Designing a minibinder for sarcosine oxidase subunit gamma

The surface that the binder covers on its target, sarcosine oxidase subunit gamma from Nocardioidaceae, takes in the N-terminal helix, the loop after it and nearby helical patches rich in alanine. The binder is an 85-residue minibinder. All structures and effects on binding described here are a prediction model's estimates, presumably reasonable but never measured.

Target sequence: MTADVLALRRSPLHGTGFGLAAPGLTMAEEPFRSLVEVRSPAAPAGELVWRLGPDWWLVDGPPAPVVALEVPLAGELRAAGGVATDVSAHRTTLVLTGPHAATLIAHGCPIDLSIVPVGGCVQGTLAGAQVALGRTGPDSLRVYVRAAFARHLATWLSDAATPYVE

Starting binder: GDLAWPYFIEEEGDEDDEDLESASIVSMYLEDPSPEALDAVADVLRDHSENGGTADELVEALRDAVEEGDLEDYTISKSTFYFAR

Predicted starting complex, target first:
Amino acid sequence: MTADVLALRRSPLHGTGFGLAAPGLTMAEEPFRSLVEVRSPAAPAGELVWRLGPDWWLVDGPPAPVVALEVPLAGELRAAGGVATDVSAHRTTLVLTGPHAATLIAHGCPIDLSIVPVGGCVQGTLAGAQVALGRTGPDSLRVYVRAAFARHLATWLSDAATPYVE
Amino acid sequence: GDLAWPYFIEEEGDEDDEDLESASIVSMYLEDPSPEALDAVADVLRDHSENGGTADELVEALRDAVEEGDLEDYTISKSTFYFAR
Repeated sequence: MTADVLALRRSPLHGTGFGLAAPGLTMAEEPFRSLVEVRSPAAPAGELVWRLGPDWWLVDGPPAPVVALEVPLAGELRAAGGVATDVSAHRTTLVLTGPHAATLIAHGCPIDLSIVPVGGCVQGTLAGAQVALGRTGPDSLRVYVRAAFARHLATWLSDAATPYVE
Repeated sequence: GDLAWPYFIEEEGDEDDEDLESASIVSMYLEDPSPEALDAVADVLRDHSENGGTADELVEALRDAVEEGDLEDYTISKSTFYFAR
């Protein structure tokens, strides 16, 4: 019943076969992440917390259980004058890892990724789609893309990855 | 507990404009749904997954399912995005 409904969720990349596991480059969707935009002077708590700008954060957490998506910050943020907005339904997450990941993204992103430190996040475009790019390691990037553009971006990434397949 | 999740649907483009595509997200928020309401929603989602249909048809079917399960506090909404190919 509850587990059945959870298994019936459909991400923007449902049925596309998006993904790659090759030497030096792995690409995969992590669908159904809990994504919350936070307006607050202080960094919110969370598994992954990205600073998007002044008083502006993206909190990325594991997929919610069948109970409501809980923003652990709502009570604390209210006391501090902050606001949290659940944006989980409007985005999906693509994860790129390996020594070729940043170079691949650079072909479609005008932002100089060498200036984004581990733990840093920038907003911009990738292949014409509005994204947030968070760096979790030297060769590890998370791409948060609007659901409506996810298939376009996935197609572009798959094409751009052709030189690295074998 | 409360339940919220997205369901992405590709929509066919306008029959008069083959360069225009759209996609919809159907979002559900169910306040403390009963097992009966969850079963009804699951049946609708399985039917859509098997047989397809428009986002509007899915929204209507989901609303009927939650009301059939006597759930009074819910939100089921659709957001549609348009883009050129």

Each trial makes replacements in the baseline, the best design so far.

Do G to Q at position 1, P to Q at position 6 and S to A at position 49 leave binding intact? Apparently: predicted binding is about the same, though the variant cannot be placed reliably on the target. In the baseline, binder P6 rests on target A89, binder S49 grazes target R10, and binder G1 has no lasting partner. The new contacts are uncertain, and the baseline stays.

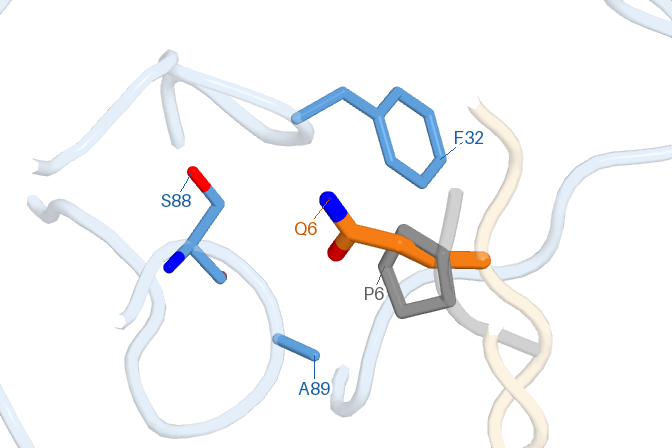
P to Q at position 6, with the old side chain gray, the new one orange and target F32, S88 and A89 blue. In every panel, a dashed line is a polar contact in that particular model; a bond that most other predictions lack is treated as absent in the text.

Which way do W to V at position 5, D to G at position 70 and A to P at position 84 shift affinity? Upward; predicted affinity rises greatly. In the binder's first strand, tryptophan lies against target V5 and R9, while valine touches only the former. Binder P6 leaves target A89 for R9 and a backbone hydrogen bond with R10, and binder L3 reaches target L6. Loop positions 70 and 84 stay off the interface. The smaller, strand-favoring valine may help the strand settle, though its effect is not isolated. All three replacements enter the baseline.

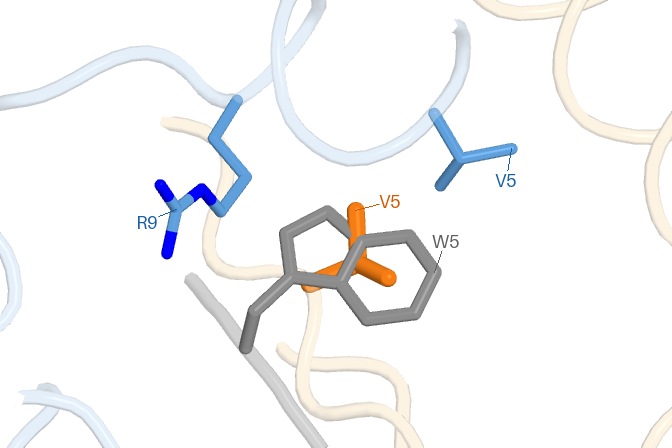
W to V at position 5, with target V5 and R9.

With P to Q at position 6, E to T at position 72 and F to Y at position 83, would the binder lose grip? No, its predicted grip stays about the same. Binder Q6 keeps the backbone bond to target R10 and contact with F32, trading R9 for A89. Binder Y83 settles on target A148, position 72 remains uninvolved, and binder R46 loses its salt bridge to target D4. Nothing is carried forward.

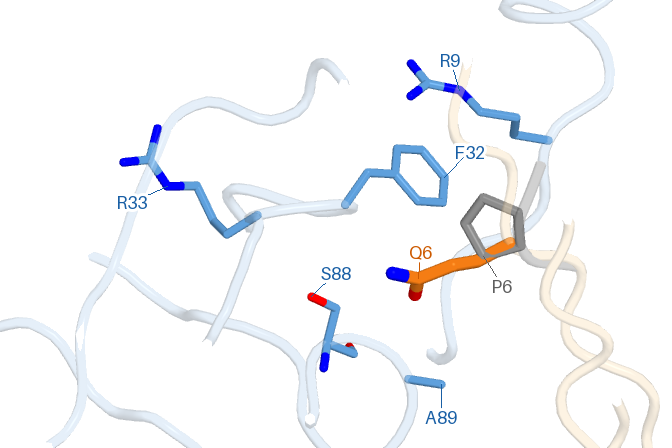
P to Q at position 6, with target R9, F32 and A89.

How do G to Q at position 1, A to D at position 4 and F to Y at position 83 alter the interaction? They leave it essentially unaltered in the model. Binder D4 gains a backbone hydrogen bond to target P65 but brings its negative charge near target D86, so the effects may cancel. Binder Q1 and Y83 only brush the target. The baseline stands.

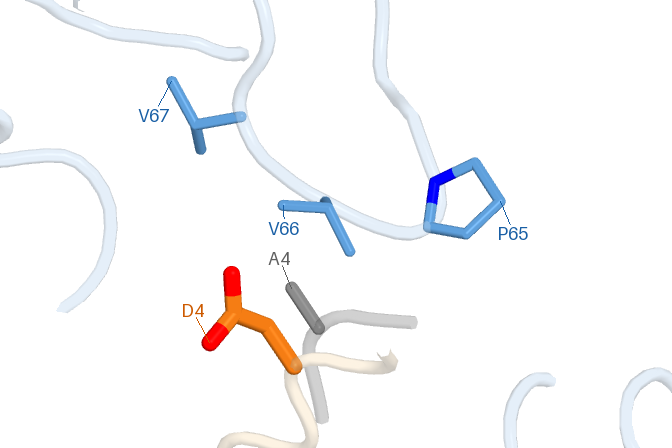
A to D at position 4, with target P65, V66 and V67.

Do D to N at position 17 and S to A at position 49 affect binding? They don't appear to in the prediction. Position 17 makes no lasting contact either way. Alanine removes the hydrogen bond from binder S49 to target R10, which suggests that this bond contributes little. Neither replacement is kept.

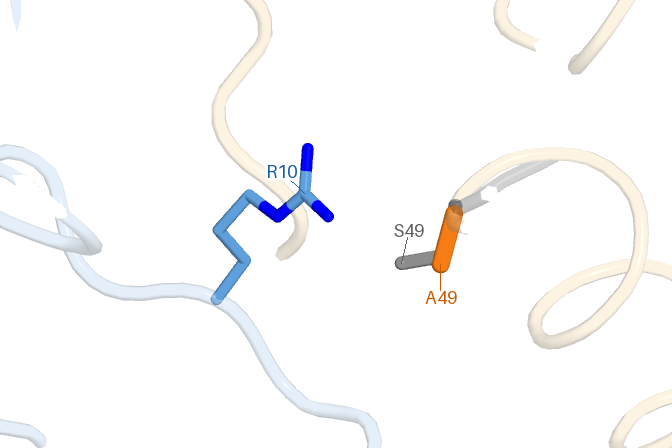
S to A at position 49, with target R10.

Is binding intact after D to N at position 39 and F to Y at position 83? Yes, predicted binding is essentially untouched. Binder N39 leans on target M1, whereas aspartate hydrogen-bonds to its backbone, and binder Y83 meets target A148 more fully than phenylalanine does. Both replacements are conservative, and the baseline stays.

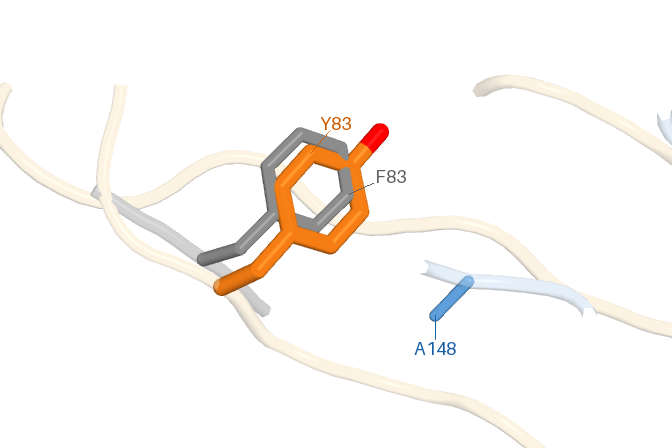
F to Y at position 83, with target A148.

In which direction do L to F at position 3 and R to S at position 46 move affinity? Downward; it is predicted to drop. Binder L3 lies against target V5 and L6, but the bulkier ring sits by target T2 and P65. In the binder's first helix, the short serine loses the salt bridge to target D4 and most of the contact with L8. Either replacement could weaken the hold on the target's N-terminal helix, and both are dropped.

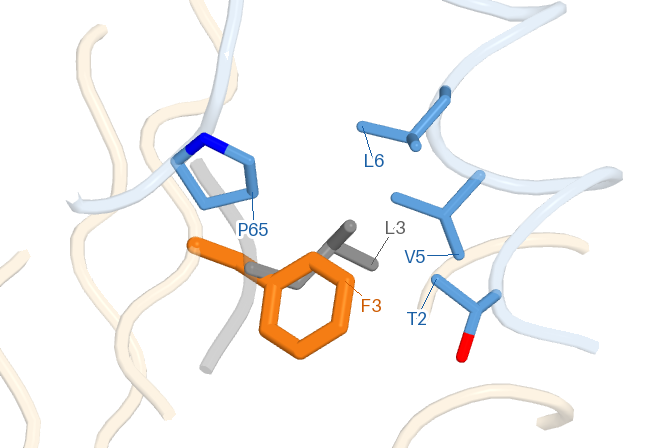
L to F at position 3, with target T2, V5, L6 and P65.

Would Y to V at position 29, V to M at position 41 and A to Y at position 42 cost the binder grip? Yes, its modelled grip loosens. Position 29 gives up a faint contact with target P65, and position 41 still meets target V5. Binder Y42 presses on target M1, D4, V5 and L8, but binder L3, L38 and R46 each lose a contact with that helix. The large ring may crowd out its neighbors. The baseline is unchanged.

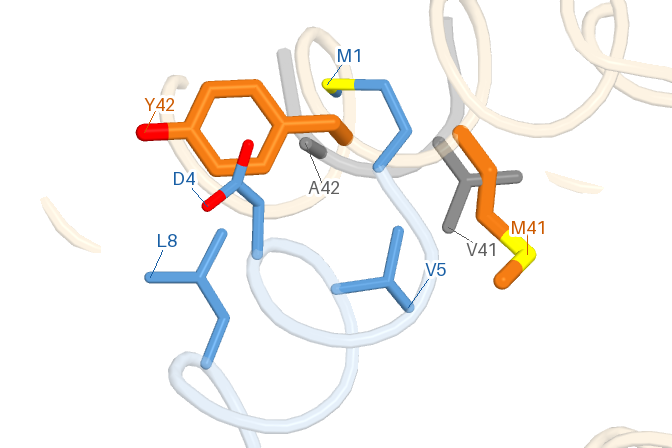
A to Y at position 42 and V to M at position 41, with target M1, D4, V5 and L8.

What do F to L at position 8, L to Q at position 38 and F to Y at position 81 do to the interaction? It is predicted to be greatly diminished, with no dependable binding arrangement. In the baseline, binder F8 pairs its backbone with target R10 and covers R10, S11 and P12. Binder L38 covers target M1, T2 and V5, and binder F81 meets target A148. Losing the ring at 8 or adding polar groups at 38 or 81 could spoil this packing. None is kept.

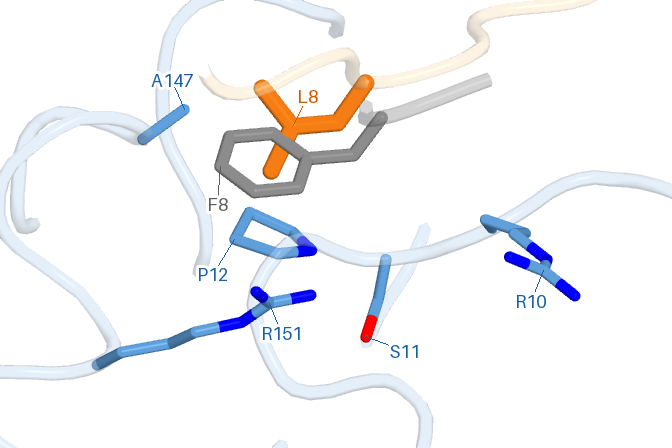
F to L at position 8, with target R10, S11, P12 and A147.

Do F to I at position 8, L to Q at position 45 and R to F at position 46 affect binding? They seem to: predicted binding weakens sharply, and the binder's placement becomes uncertain. The ring at position 8 is again removed, while binder L45 and R46, which both lie against target L8, are replaced. Polar glutamine probably suits that leucine poorly, but the causes cannot be separated. The baseline holds.

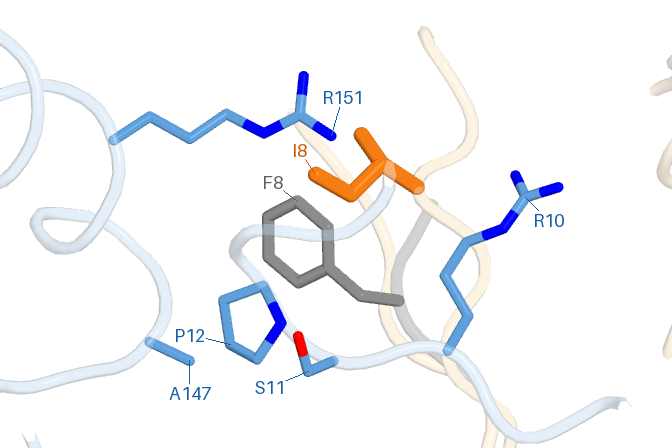
F to I at position 8, overlaid on the baseline's pose, with target R10, S11 and P12.

Do L to M at position 3, L to I at position 38 and A to L at position 42 leave binding intact? No, they severely impair predicted binding, and no reliable complex emerges. All three positions face the target's N-terminal helix around V5 in the baseline. The replacements are all hydrophobic, so size and shape probably matter here as well. They are discarded.

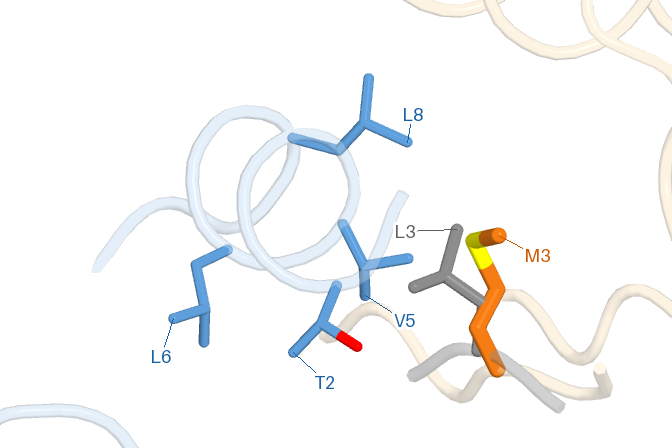
L to M at position 3, with target T2, V5, L6 and L8.

Which way does affinity go with Y to F at position 7, E to L at position 10 and D to P at position 39? Neither way; predicted affinity is about level. Hydrogen bonds to target R10 and M1 and the salt bridge to target R151 disappear, but the new side chains still lie against those residues. Binder R46 also loses its salt bridge. These polar links seem dispensable, and the baseline stays.

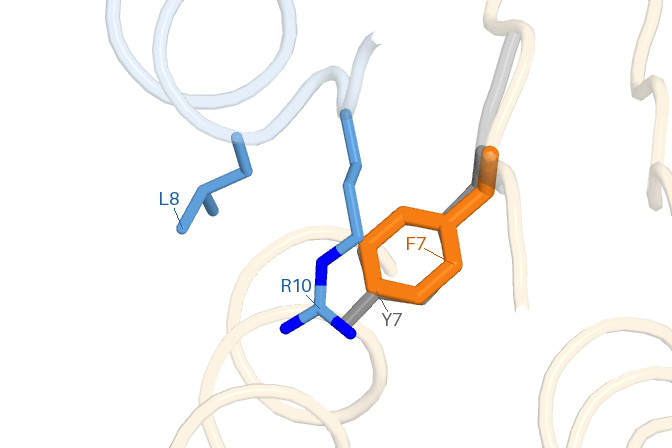
Y to F at position 7, with target L8 and R10.

Would the binder lose grip with G to Q at position 1, S to V at position 27 and T to S at position 80? No, its predicted grip tightens. In the binder's second strand, serine only grazes target A89, whereas valine nestles against it, taking over from binder I25. Binder Q1 brushes target P65, and position 80 stays clear. A nonpolar partner for alanine's methyl group is a plausible explanation, though it is not tested alone. All three replacements join the baseline.

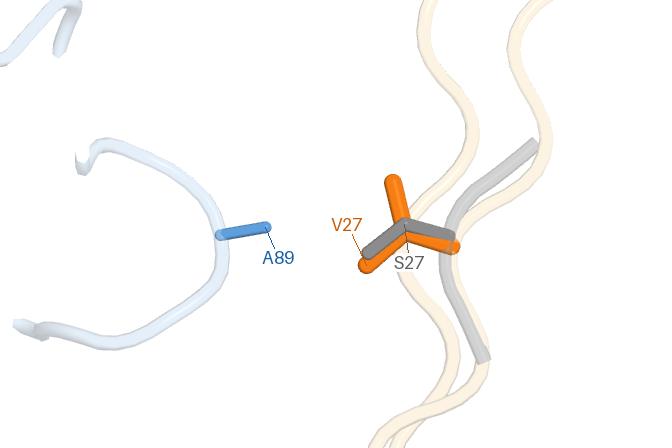
S to V at position 27, with target A89.

How do L to Y at position 3, S to V at position 49 and T to I at position 75 alter the interaction? The modelled interaction is diminished. Binder Y3 keeps target T2 and adds L6, but binder L38 loses target M1. Binder V49 cannot hydrogen-bond to target R10, and position 75 remains uninvolved. Since alanine is tolerated at 49, the ring at 3 or valine's branching seems a likelier cause than the lost bond. The baseline stands.

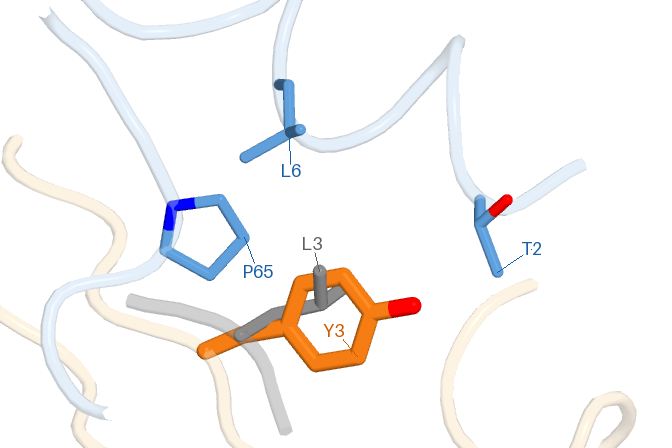
L to Y at position 3, with target T2, L6 and P65.

Do L to F at position 38 and D to H at position 39 affect binding? They seem to: computed binding is much weaker. Both positions keep their partners at the target's N-terminus. Binder R46 loses its salt bridge to target D4, but earlier trials tolerate that loss, so the contacts do not explain the drop. Neither replacement is kept.

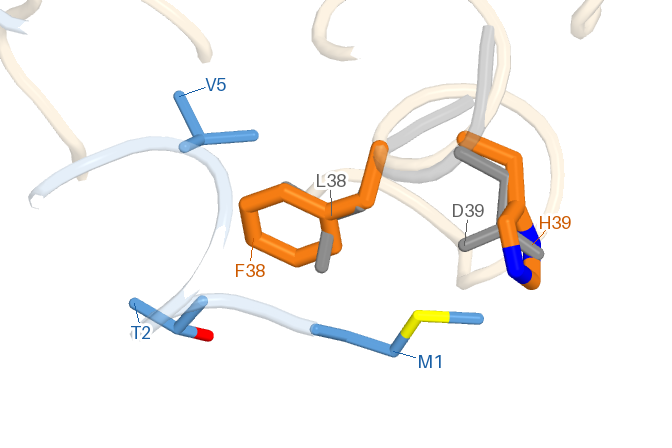
L to F at position 38 and D to H at position 39, with target M1, T2 and V5.

Does binding stay intact with P to Q at position 6, S to A at position 49 and F to Y at position 83? Yes, it is predicted to be essentially untouched. Binder Q6 again keeps its bond to target R10, as backbone atoms make it, and swaps R9 for A89. Binder A49 gives up a hydrogen bond, while binder Y83 reaches target A148. The baseline stays.

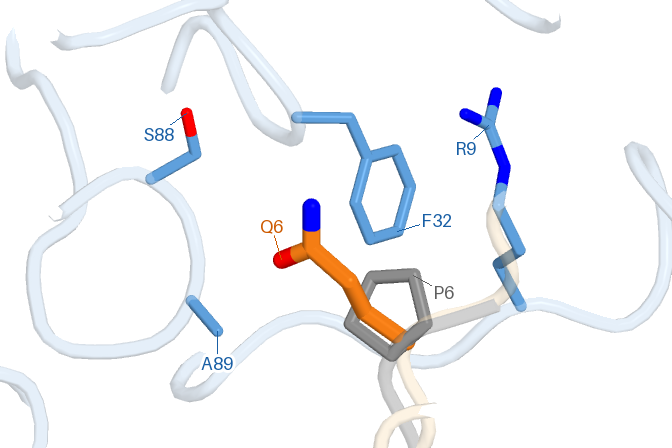
P to Q at position 6, with target R9, F32, S88 and A89.

In which direction do D to W at position 2, Y to R at position 7 and R to I at position 46 shift affinity? Downward; predicted affinity falls steeply, with no trustworthy placement. In the baseline, binder D2 skims target P65 and V66, binder Y7 lies on target R10, and binder R46 holds target D4 and L8. Phenylalanine is tolerated at 7, whereas arginine may repel target R10, though the other replacements could contribute. All are dropped.

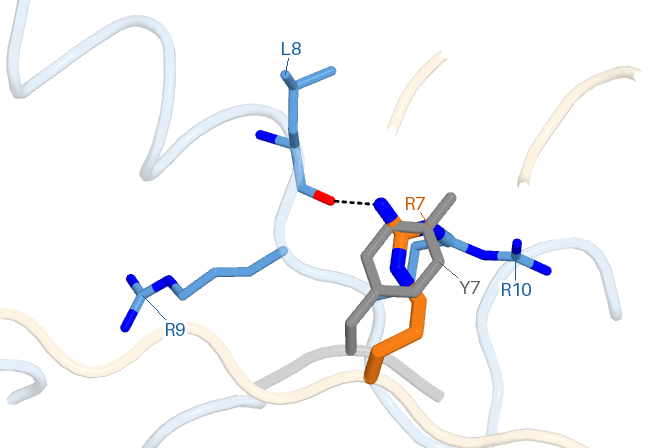
Y to R at position 7, with target L8, R9 and R10.

Would E to H at position 10 and F to W at position 81 loosen the binder's grip? No, it is expected to tighten. Histidine stays against target R151 without the salt bridge, and tryptophan, in the third strand, offers target A148 a broader ring. Binder A23 and I25 gain contacts with target A148 and A89 respectively, while binder D39 eases off target M1. Fuller cover of these alanines may explain the gain, though neither replacement is isolated. Both are kept.

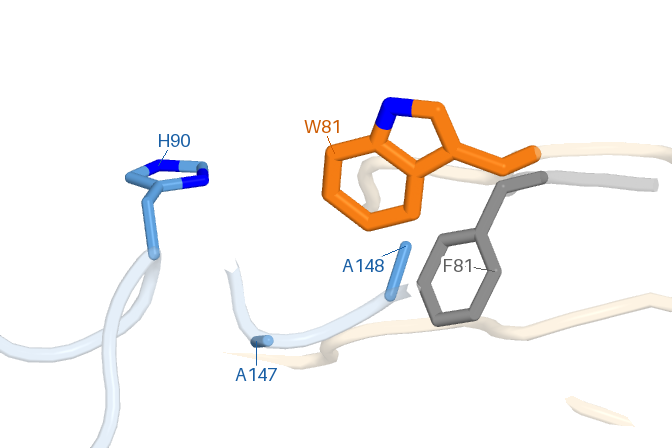
F to W at position 81, with target H90, A147 and A148.

This last variant is the best design overall, and it is predicted to bind far better than the starting binder. It carries Q1, V5, H10, V27, G70, S80, W81 and P84.

Final binder: QDLAVPYFIHEEGDEDDEDLESASIVVMYLEDPSPEALDAVADVLRDHSENGGTADELVEALRDAVEEGGLEDYTISKSSWYFPR

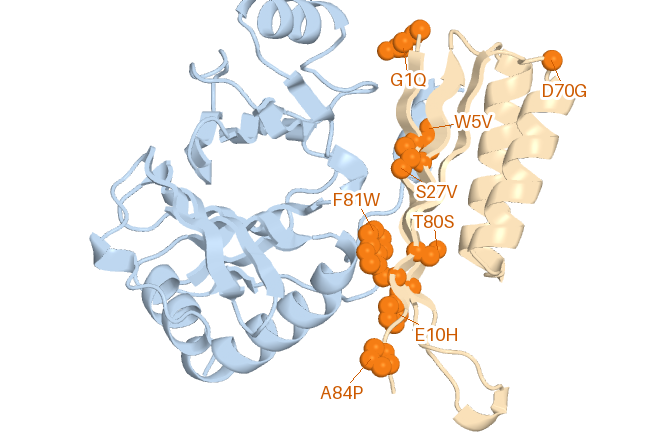
The final complex, with the target pale blue, the binder pale orange and side chains that differ from the start as orange spheres.

The predictions favor a binder whose first strand makes backbone hydrogen bonds to target R10 through positions 6 and 8. Along that strand they favor leucine at 3, a compact valine at 5 and aromatic rings at 7 and 8. Against the target's N-terminal helix, they favor binder L38, V41 and L45, with a small alanine at 42 and the long arginine at 46. Target A89, A147 and A148 appear to suit nonpolar cover from binder A23, I25, V27 and W81.

Because replacements come in groups, these preferences are inferences. The salt bridges and side-chain hydrogen bonds tested seem to matter less than well-fitted packing. The predictions disfavor designs with aromatic rings at binder position 3, bulk at 42, a replaced leucine at 38 or arginine at 46, a polar side chain at 45, a positive charge at 7, or no ring at 8.